# Reviewing a helical minibinder against ArsR

The binder covers a largely helical surface of the regulatory protein ArsR from Acidithiobacillus ferrivorans. That surface joins helices near the two ends of the target chain and mixes hydrophobic side chains with polar and charged ones. All structures here are predictions, and every statement about binding comes from evaluating their interfaces, with nothing measured.

Target sequence: MNNIYGEPGNIPRVAKVIMAVSHPIRYKMICLIGAGDISLMSLTKAVNSSHSNTSQHLILLKNAGLVVIRRIDNRVYCHIADPRILYILSTINNMFAKK

Starting binder, 88 residues: SELAEAEEKAQEALGKFLSVLEQVKRAEKRPGGRDFFKEKLKKIFKLMSELSMLEDEEEDEEIEEKKEKKWEELAAALDEVYDAVVNA

Predicted starting complex, target first:
């Protein structure tokens, strides 16, 4: 039986990744990023938190391998590192949110 | 440590749950199974969120005991859903 990486041996790492996004702010950030590319400024406004707090959570997501952060001229942008992770999170969220 | 063991057990249980995610999804949609799976999934997501928020707390013996208990509860809830799906 396959996981989102298509290999059974990746389940423990996927489990740790999913736990990393279970924080309410980090979960909201992942949903806001989605399949797109968003600036830290826009993300900060959308999560209704301080820039410092949002930046710290974004770094935690990057260190967990969930997002890629790029810096272009003093602006910070991010996107989901692997869309297969987004599929699992979306599937789990649909189970919870619909009920 | 006890905390590390509880976390590892819950991570293993989460991996098993993910391996049958499509079966859980179908079982949750059936009329007779909806309340059981909805309640357990809600508890699982709540525990995962609470564990992640405990990262924001200063570590001390009381916080570590909270984490350990919640990891154990998470593992048990995940195992219960897995067993309900594979033993049906």
């Amino acid at each position: 039986m396959n996981n989102i990486y298509g290999e059974p041996g990746n389940i423990p790492r996927v489990a740790k990744v999913i736990m990393a996004v279970s924080h309410p702010i980090r979960y909201k950030m992942i949903c806001l990023i989605g399949a797109g590319d968003i600036s830290l400024m826009s993300l900060t406004k959308a999560v209704n938190s301080s820039h410092s707090n949002t930046s710290q959570h974004l770094i935690l997501l990057k260190n967990a391998g969930l997002v890629v952060i790029r810096r272009i001229d003093n602006r910070v942008y991010c996107h989901i590192a692997d869309p297969r992770i987004l599929y699992i999170l979306s599937t789990i969220n649909n189970m919870f949110a619909k009920k | 440590s006890e905390l590390a063991e509880a976390e590892e057990k819950a991570q293993e249980a989460l991996g098993k749950f993910l391996s049958v995610l499509e079966q859980v999804k179908r079982a949750e949609k059936r009329p007779g199974g909806r309340d059981f799976f909805k309640e357990k999934l809600k508890k699982i997501f709540k525990l995962m969120s609470e564990l992640s928020m405990l990262e924001d707390e200063e570590e001390d013996e009381e916080i570590e005991e909270k984490k350990e208990k919640k990891w154990e509860e998470l593992a048990a809830a995940l195992d219960e859903v897995y067993d309900a799906v594979v033993n049906a």

Each candidate is built on the running best and compared with it. Residues belong to the binder unless marked as the target's.

## Ala27 to Met

Computed binding holds steady with Met27. Neither side chain at this helix 1 position keeps contact with the target. Leu21 newly touches target Tyr5 and Met48 touches target Ile18, but the starting design remains the running best.

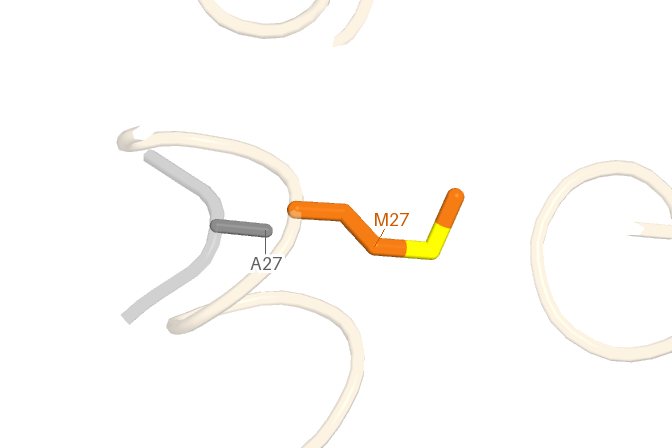
Ala27 to Met, with no target residue near enough to draw; close-ups show old side chains in gray, new ones in orange and target residues in blue. Each close-up shows one of several predicted models, with close polar atoms joined by dashes; the description keeps to bonds found in a majority of the models.

## Met48 to Ile

With Ile48, computed binding goes down, and the candidate is dropped. Met48, on helix 2, rests against target Met19 and Ser22, whereas the variant cannot be placed reliably. Isoleucine branches close to the backbone and may fit this spot poorly.

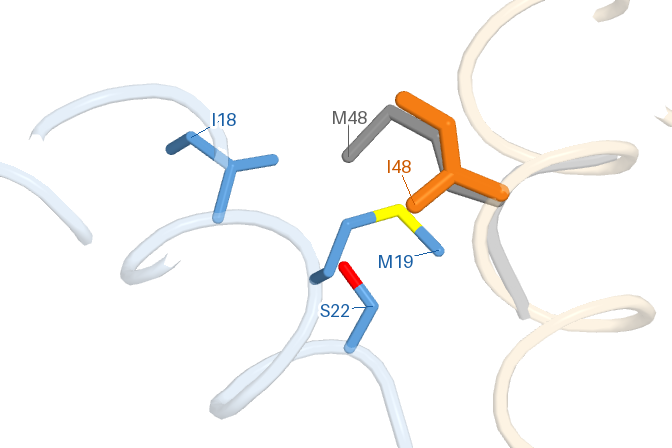
Met48 to Ile beside target Ile18, Met19 and Ser22.

## Ser52 to Thr and Met53 to Glu

Together, Thr52 and Glu53 lower computed binding and leave the docking uncertain. Ser52 hydrogen-bonds to the backbone of target Met19 and sits against target Ser22 and His23, while Met53 covers target Pro24. An added methyl could crowd the first site, or a charge could spoil the second. Neither is kept.

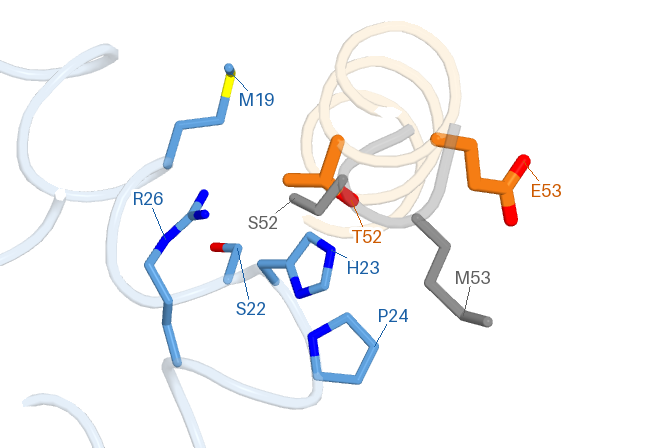
Ser52 to Thr and Met53 to Glu near target Met19, Ser22, His23, Pro24 and Arg26.

## Phe45 to Met and Asp56 to Ser

Computed binding falls for this helix 2 pair, and no dependable complex emerges. The substitutions remove an aromatic ring lying against target Phe96 and shorten the side chain that hydrogen-bonds to target His23. Either loss could matter.

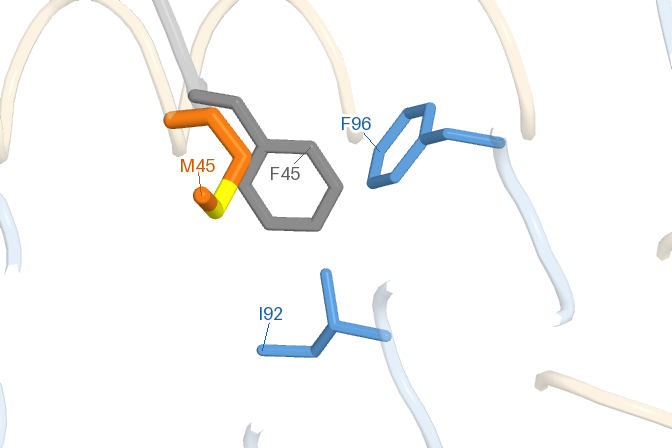
Phe45 to Met beside target Ile92 and Phe96.

## Gly15 to Tyr and Lys25 to Tyr

The two tyrosines on helix 1 send computed binding down. Gly15 only grazes target Ile11 and Ala15, and Lys25 lies along target Met95. With the variant's position unresolved, neither ring can be singled out, and the running best stands.

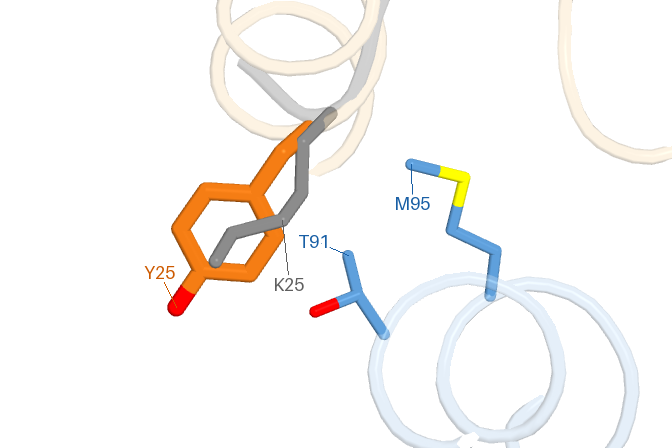
Lys25 to Tyr, overlaid on the earlier design's pose, near target Thr91 and Met95.

## Val24 to Thr and Phe45 to Met

This candidate also lowers computed binding and has no trustworthy placement. Threonine puts a hydroxyl where Val24 meets the hydrophobic target Met95. Met45 has now appeared in two weaker candidates, which casts suspicion on losing the ring without isolating that effect.

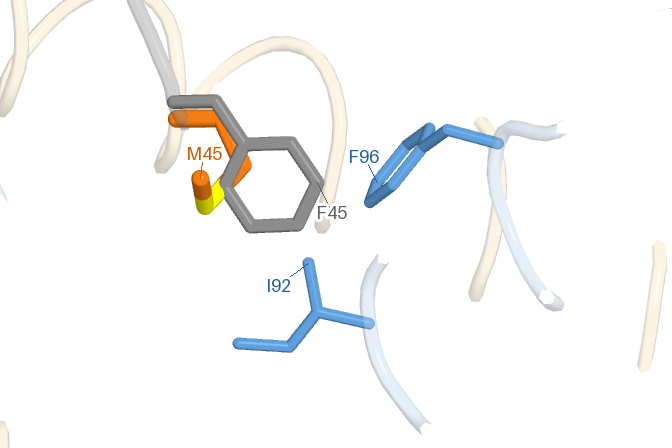
Phe45 to Met, with target Ile92 and Phe96.

## Phe45 to Ile and Lys46 to Glu

Ile45 with Glu46 brings another drop in computed binding, again without a clear pose. Lys46 has no lasting target contact, so removing the ring next to target Phe96 is the likelier cause, although the charge reversal may contribute.

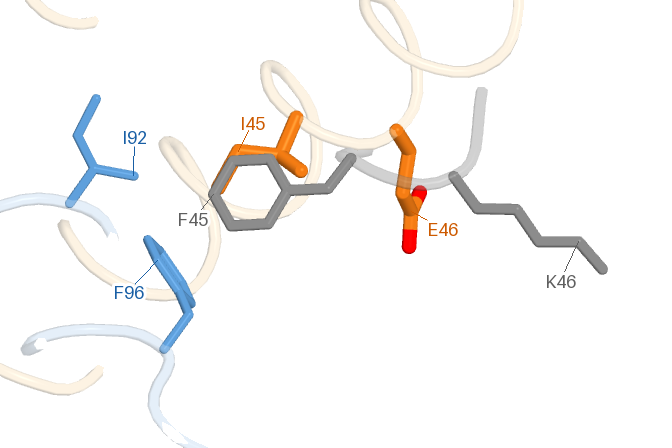
Phe45 to Ile and Lys46 to Glu near target Ile92 and Phe96.

## Gln11 to His and Glu28 to Tyr

His11 and Tyr28 leave computed binding about level and are not adopted. His11 gives up the hydrogen bond from Gln11 to the backbone of target Lys16. Tyr28 leans on target Met95 and bonds to its backbone, while Leu21 loses touch with that methionine. The gains and losses may cancel.

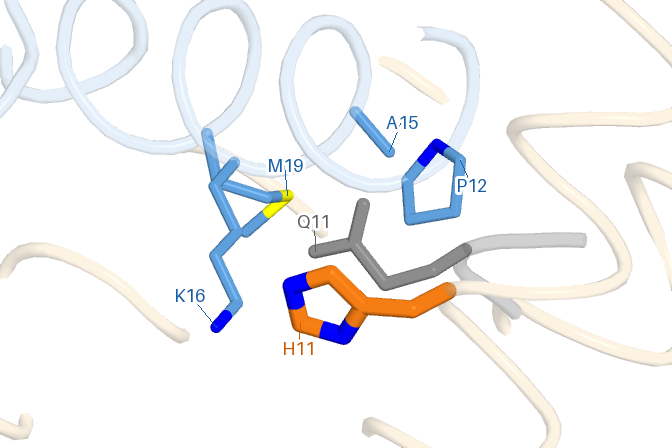
Gln11 to His near target Pro12, Ala15, Lys16 and Met19.

## Leu14 to Val and Leu21 to Arg

Computed binding declines with Val14 and Arg21, and the arrangement becomes uncertain. Leu14 covers target Ala15 and Met19, and Leu21 covers target Thr91 and Met95. Shortening one leucine and putting a charge in place of the other plausibly weakens the hydrophobic face of helix 1.

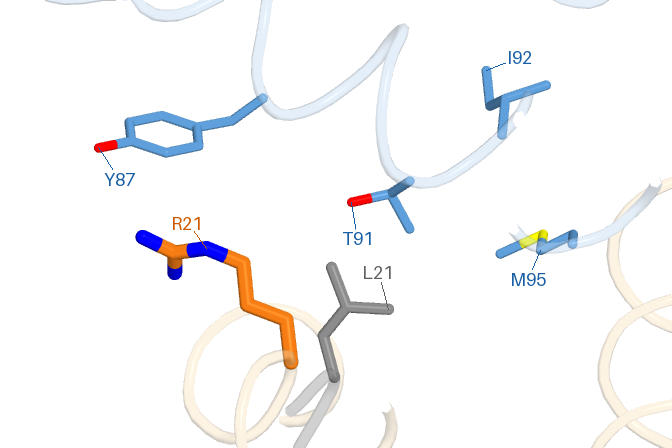
Leu21 to Arg among target Tyr87, Thr91, Ile92 and Met95.

## Val20 to Ala and Asp56 to Asn

This pair takes computed binding down and yields no reliable docking, so the starting design stays. Val20 makes no regular target contact but may support the fold. Asn56 could still hydrogen-bond to target His23, yet lacks aspartate's charge near target Arg26.

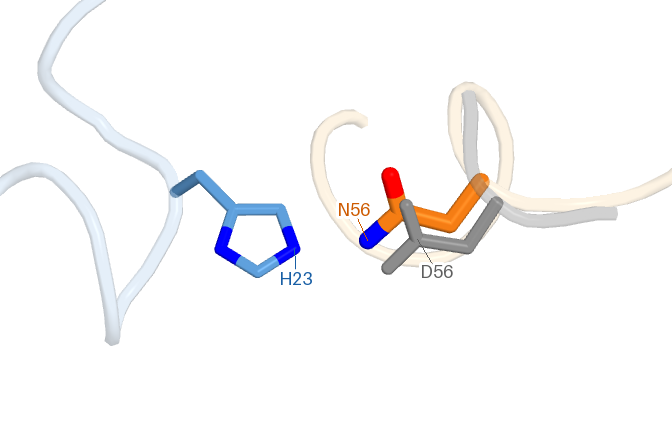
Asp56 to Asn, overlaid on the earlier design's pose, beside target His23.

## Gly15 to Tyr and Met48 to Leu

Computed binding goes up with Tyr15 and Leu48, making this the running best. Tyr15 reaches target Ile11, and Leu48 meets target Ile18 in place of target Met19 and Ser22. The salt bridge to target Arg26 passes from Glu55 to Asp56, while Ser52 loses its backbone bond and Leu21 leaves target Met95.

Added hydrophobic contact may explain the gain, though neither substitution is isolated. Tyr15 is evidently tolerated here, which points toward Tyr25, or the combination, in the earlier decline.

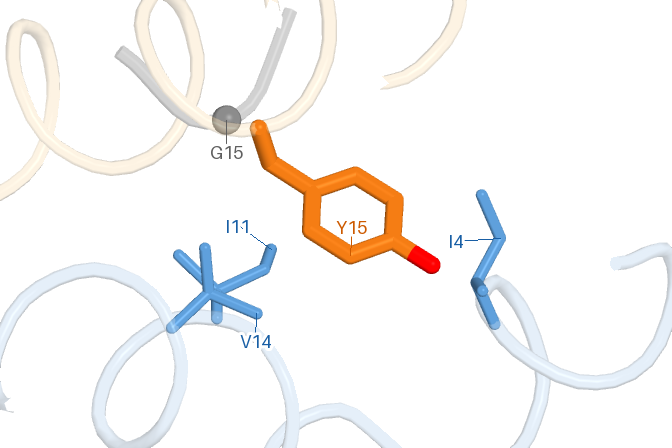
Gly15 to Tyr near target Ile4, Ile11 and Val14.

## Ser19 to Val and Phe45 to Trp

Val19 and Trp45 raise computed binding, and both carry forward. Position 19 stays clear of the target. Phe45 touches target Ile92 and Phe96, and the larger indole extends that reach to target Val21, Ser22 and Tyr27, suggesting that it fills the site better. Lys42 gains a bond to the backbone of target Met95, although Asp56 loses its bond to target His23 and Lys38 nears the like-charged target Lys98.

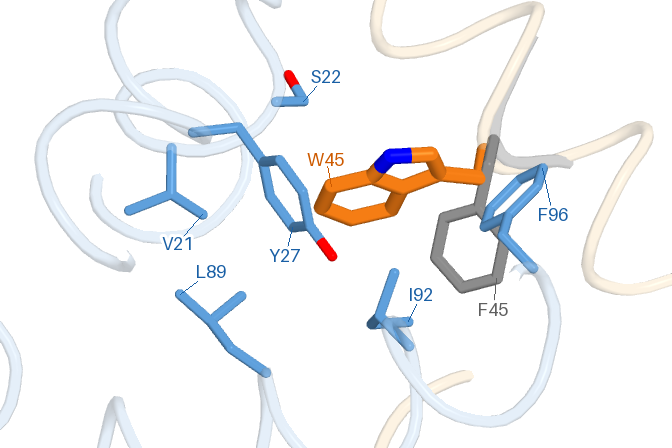
Phe45 to Trp among target Val21, Ser22, Tyr27, Leu89, Ile92 and Phe96.

## Glu55 to Asn and Ile63 to Val

Computed binding rises again with Asn55 and Val63, which join the running best. Glu55 by now only brushes target Met19, whereas the shorter, neutral asparagine settles against it. Ser52 gains hydrogen bonds to target Arg26 and the backbone of target Met19. Lys38 moves away from target Lys98, and Trp45 leaves target Val21. Position 63, on helix 3, stays outside the interface, so any contribution from it is probably indirect.

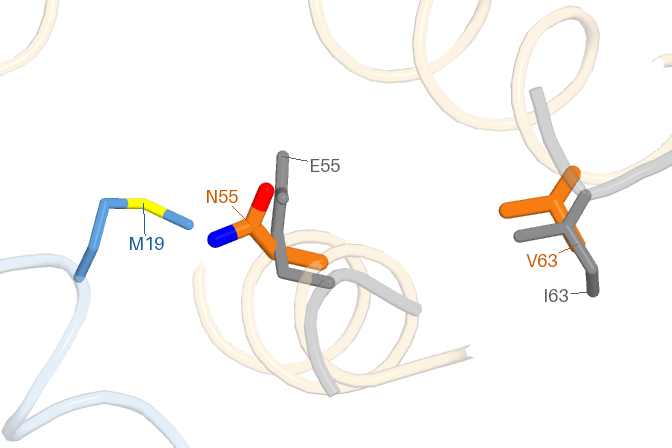
Glu55 to Asn and Ile63 to Val, with target Met19.

## Trp45 to Phe and Asn55 to Glu

Restoring both original residues cuts computed binding sharply and leaves no credible pose. The candidate gives up the indole's broad contact and returns a charge beside target Met19. This supports keeping Trp45 and Asn55 without separating their contributions.

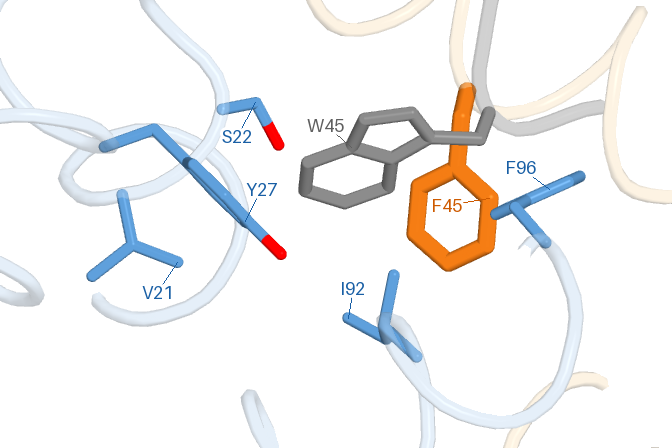
Trp45 to Phe among target Val21, Ser22, Tyr27, Ile92 and Phe96.

## Gln11 to Lys and Leu48 to Asn

Lys11 with Asn48 produces a steep fall in computed binding, and the complex is poorly defined. Gln11 sits against target Pro12 and Ala15. Leu48 contacts target Ile18, a hydrophobic partner that likely suits a polar amide badly, though the added charge could also hurt.

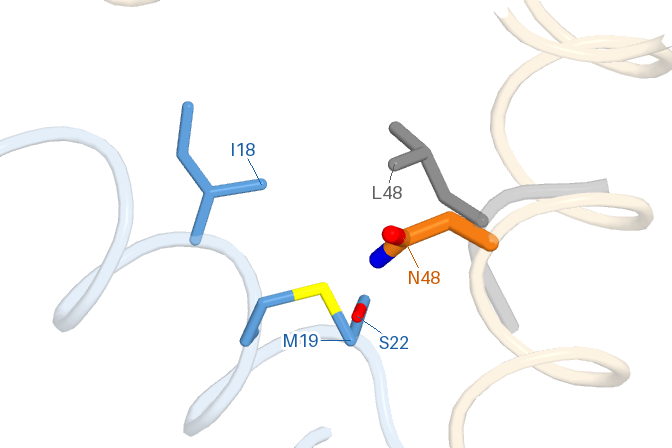
Leu48 to Asn, overlaid on the earlier design's pose, near target Ile18, Met19 and Ser22.

## Leu21 to Arg and Ser49 to Glu

Computed binding goes far down with these two charged residues, and placement is unreliable. Leu21 nestles among target Ile88, Thr91 and Ile92. Ser49 bonds to the backbone of target Ser22 and touches target Pro24. Both sites seem ill suited to long, charged side chains.

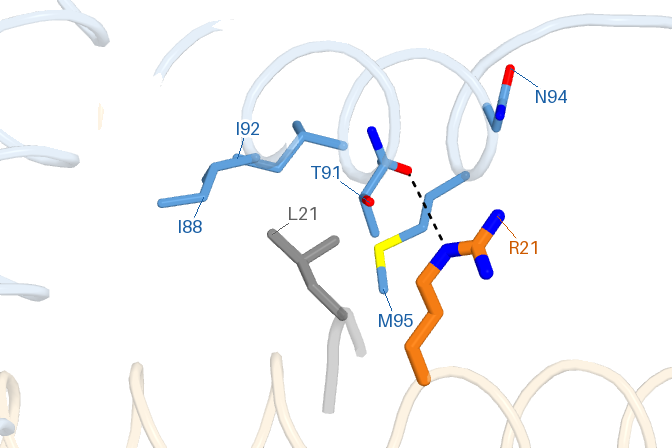
Leu21 to Arg near target Ile88, Thr91, Ile92, Asn94 and Met95.

## Lys42 to Leu and Ser52 to Asp

A large drop in computed binding follows Leu42 and Asp52, with no settled pose, so the running best holds. Lys42 lies against target Met95 and Phe96. Ser52 hydrogen-bonds to target Arg26 and the backbone of target Met19 and His23. Aspartate might attract the arginine, but it cannot donate a hydrogen bond as serine does, and it may crowd the site.

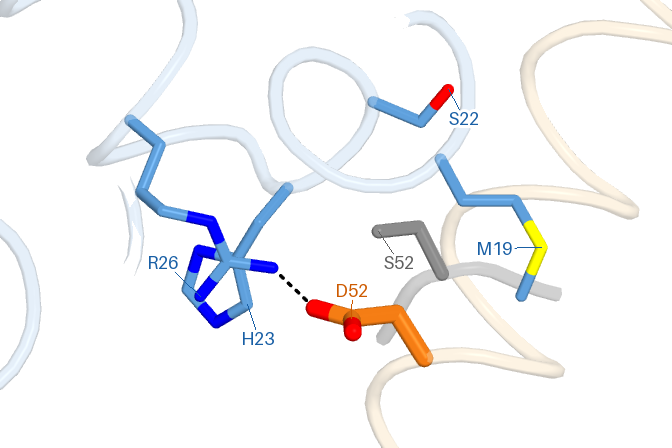
Ser52 to Asp near target Met19, Ser22, His23 and Arg26.

## Trp71 to Val

Val71 alone lifts computed binding by a large margin and is kept. On helix 3, Trp71 touches target Met19, while valine makes no lasting target contact. Ser52 now rests against that methionine, and Leu21 shifts from target Ile92 to target Met95. Hydrogen bonds from Lys25 to target Ser90 and from Glu28 to target Asn94 disappear. Removing bulk may let the helices seat better, but the contacts do not explain so large a gain.

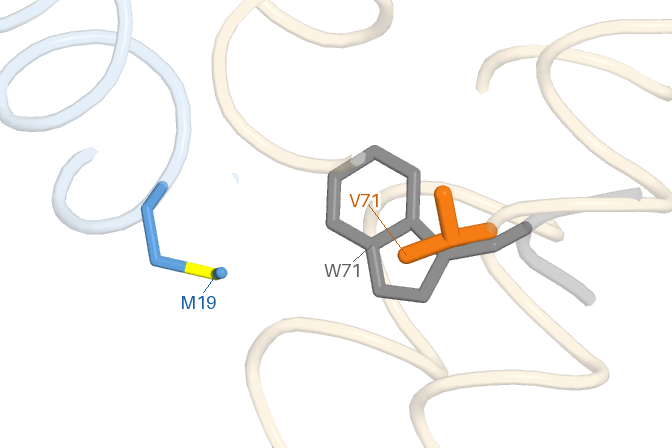
Trp71 to Val beside target Met19.

## The resulting design

The Val71 candidate is the overall best, with a confidently predicted interface and computed binding far above the start. It carries Tyr15, Val19, Trp45, Leu48, Asn55, Val63 and Val71.

Final sequence: SELAEAEEKAQEALYKFLVVLEQVKRAEKRPGGRDFFKEKLKKIWKLLSELSMLNDEEEDEEVEEKKEKKVEELAAALDEVYDAVVNA

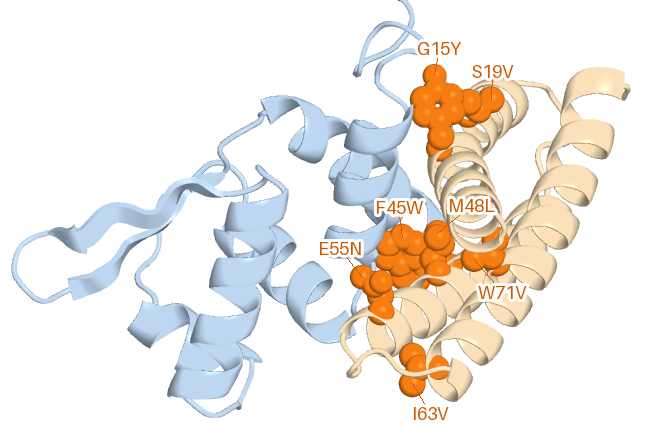
The final complex, with the target in pale blue, the binder in pale orange and side chains that differ from the start as orange spheres.

## What this target wants

The predictions favor a hydrophobic center supplied by helices 1 and 2. Leu14, Phe17, Leu18, Leu21, Leu41 and Leu48 cover a patch that includes target Ile18, Met19, Ile88, Ile92 and Met95. A large aromatic suits position 45, where tryptophan spans target Ser22, Tyr27, Ile92 and Phe96. Tyr15 extends the interface to target Ile11 and Val14 and hydrogen-bonds to target Asn3.

Along the polar edge, the models favor small hydroxyl side chains at 49 and 52 for bonding to the target backbone, neutral Asn55 against target Met19, and Asp56 paired with target Arg26.

The predictions argue against a bulky tryptophan at 71 and isoleucine at 48, each tested alone. Paired substitutions also suggest avoiding charges at 21, 49 and 52, a polar residue at 48 and a smaller side chain at 45.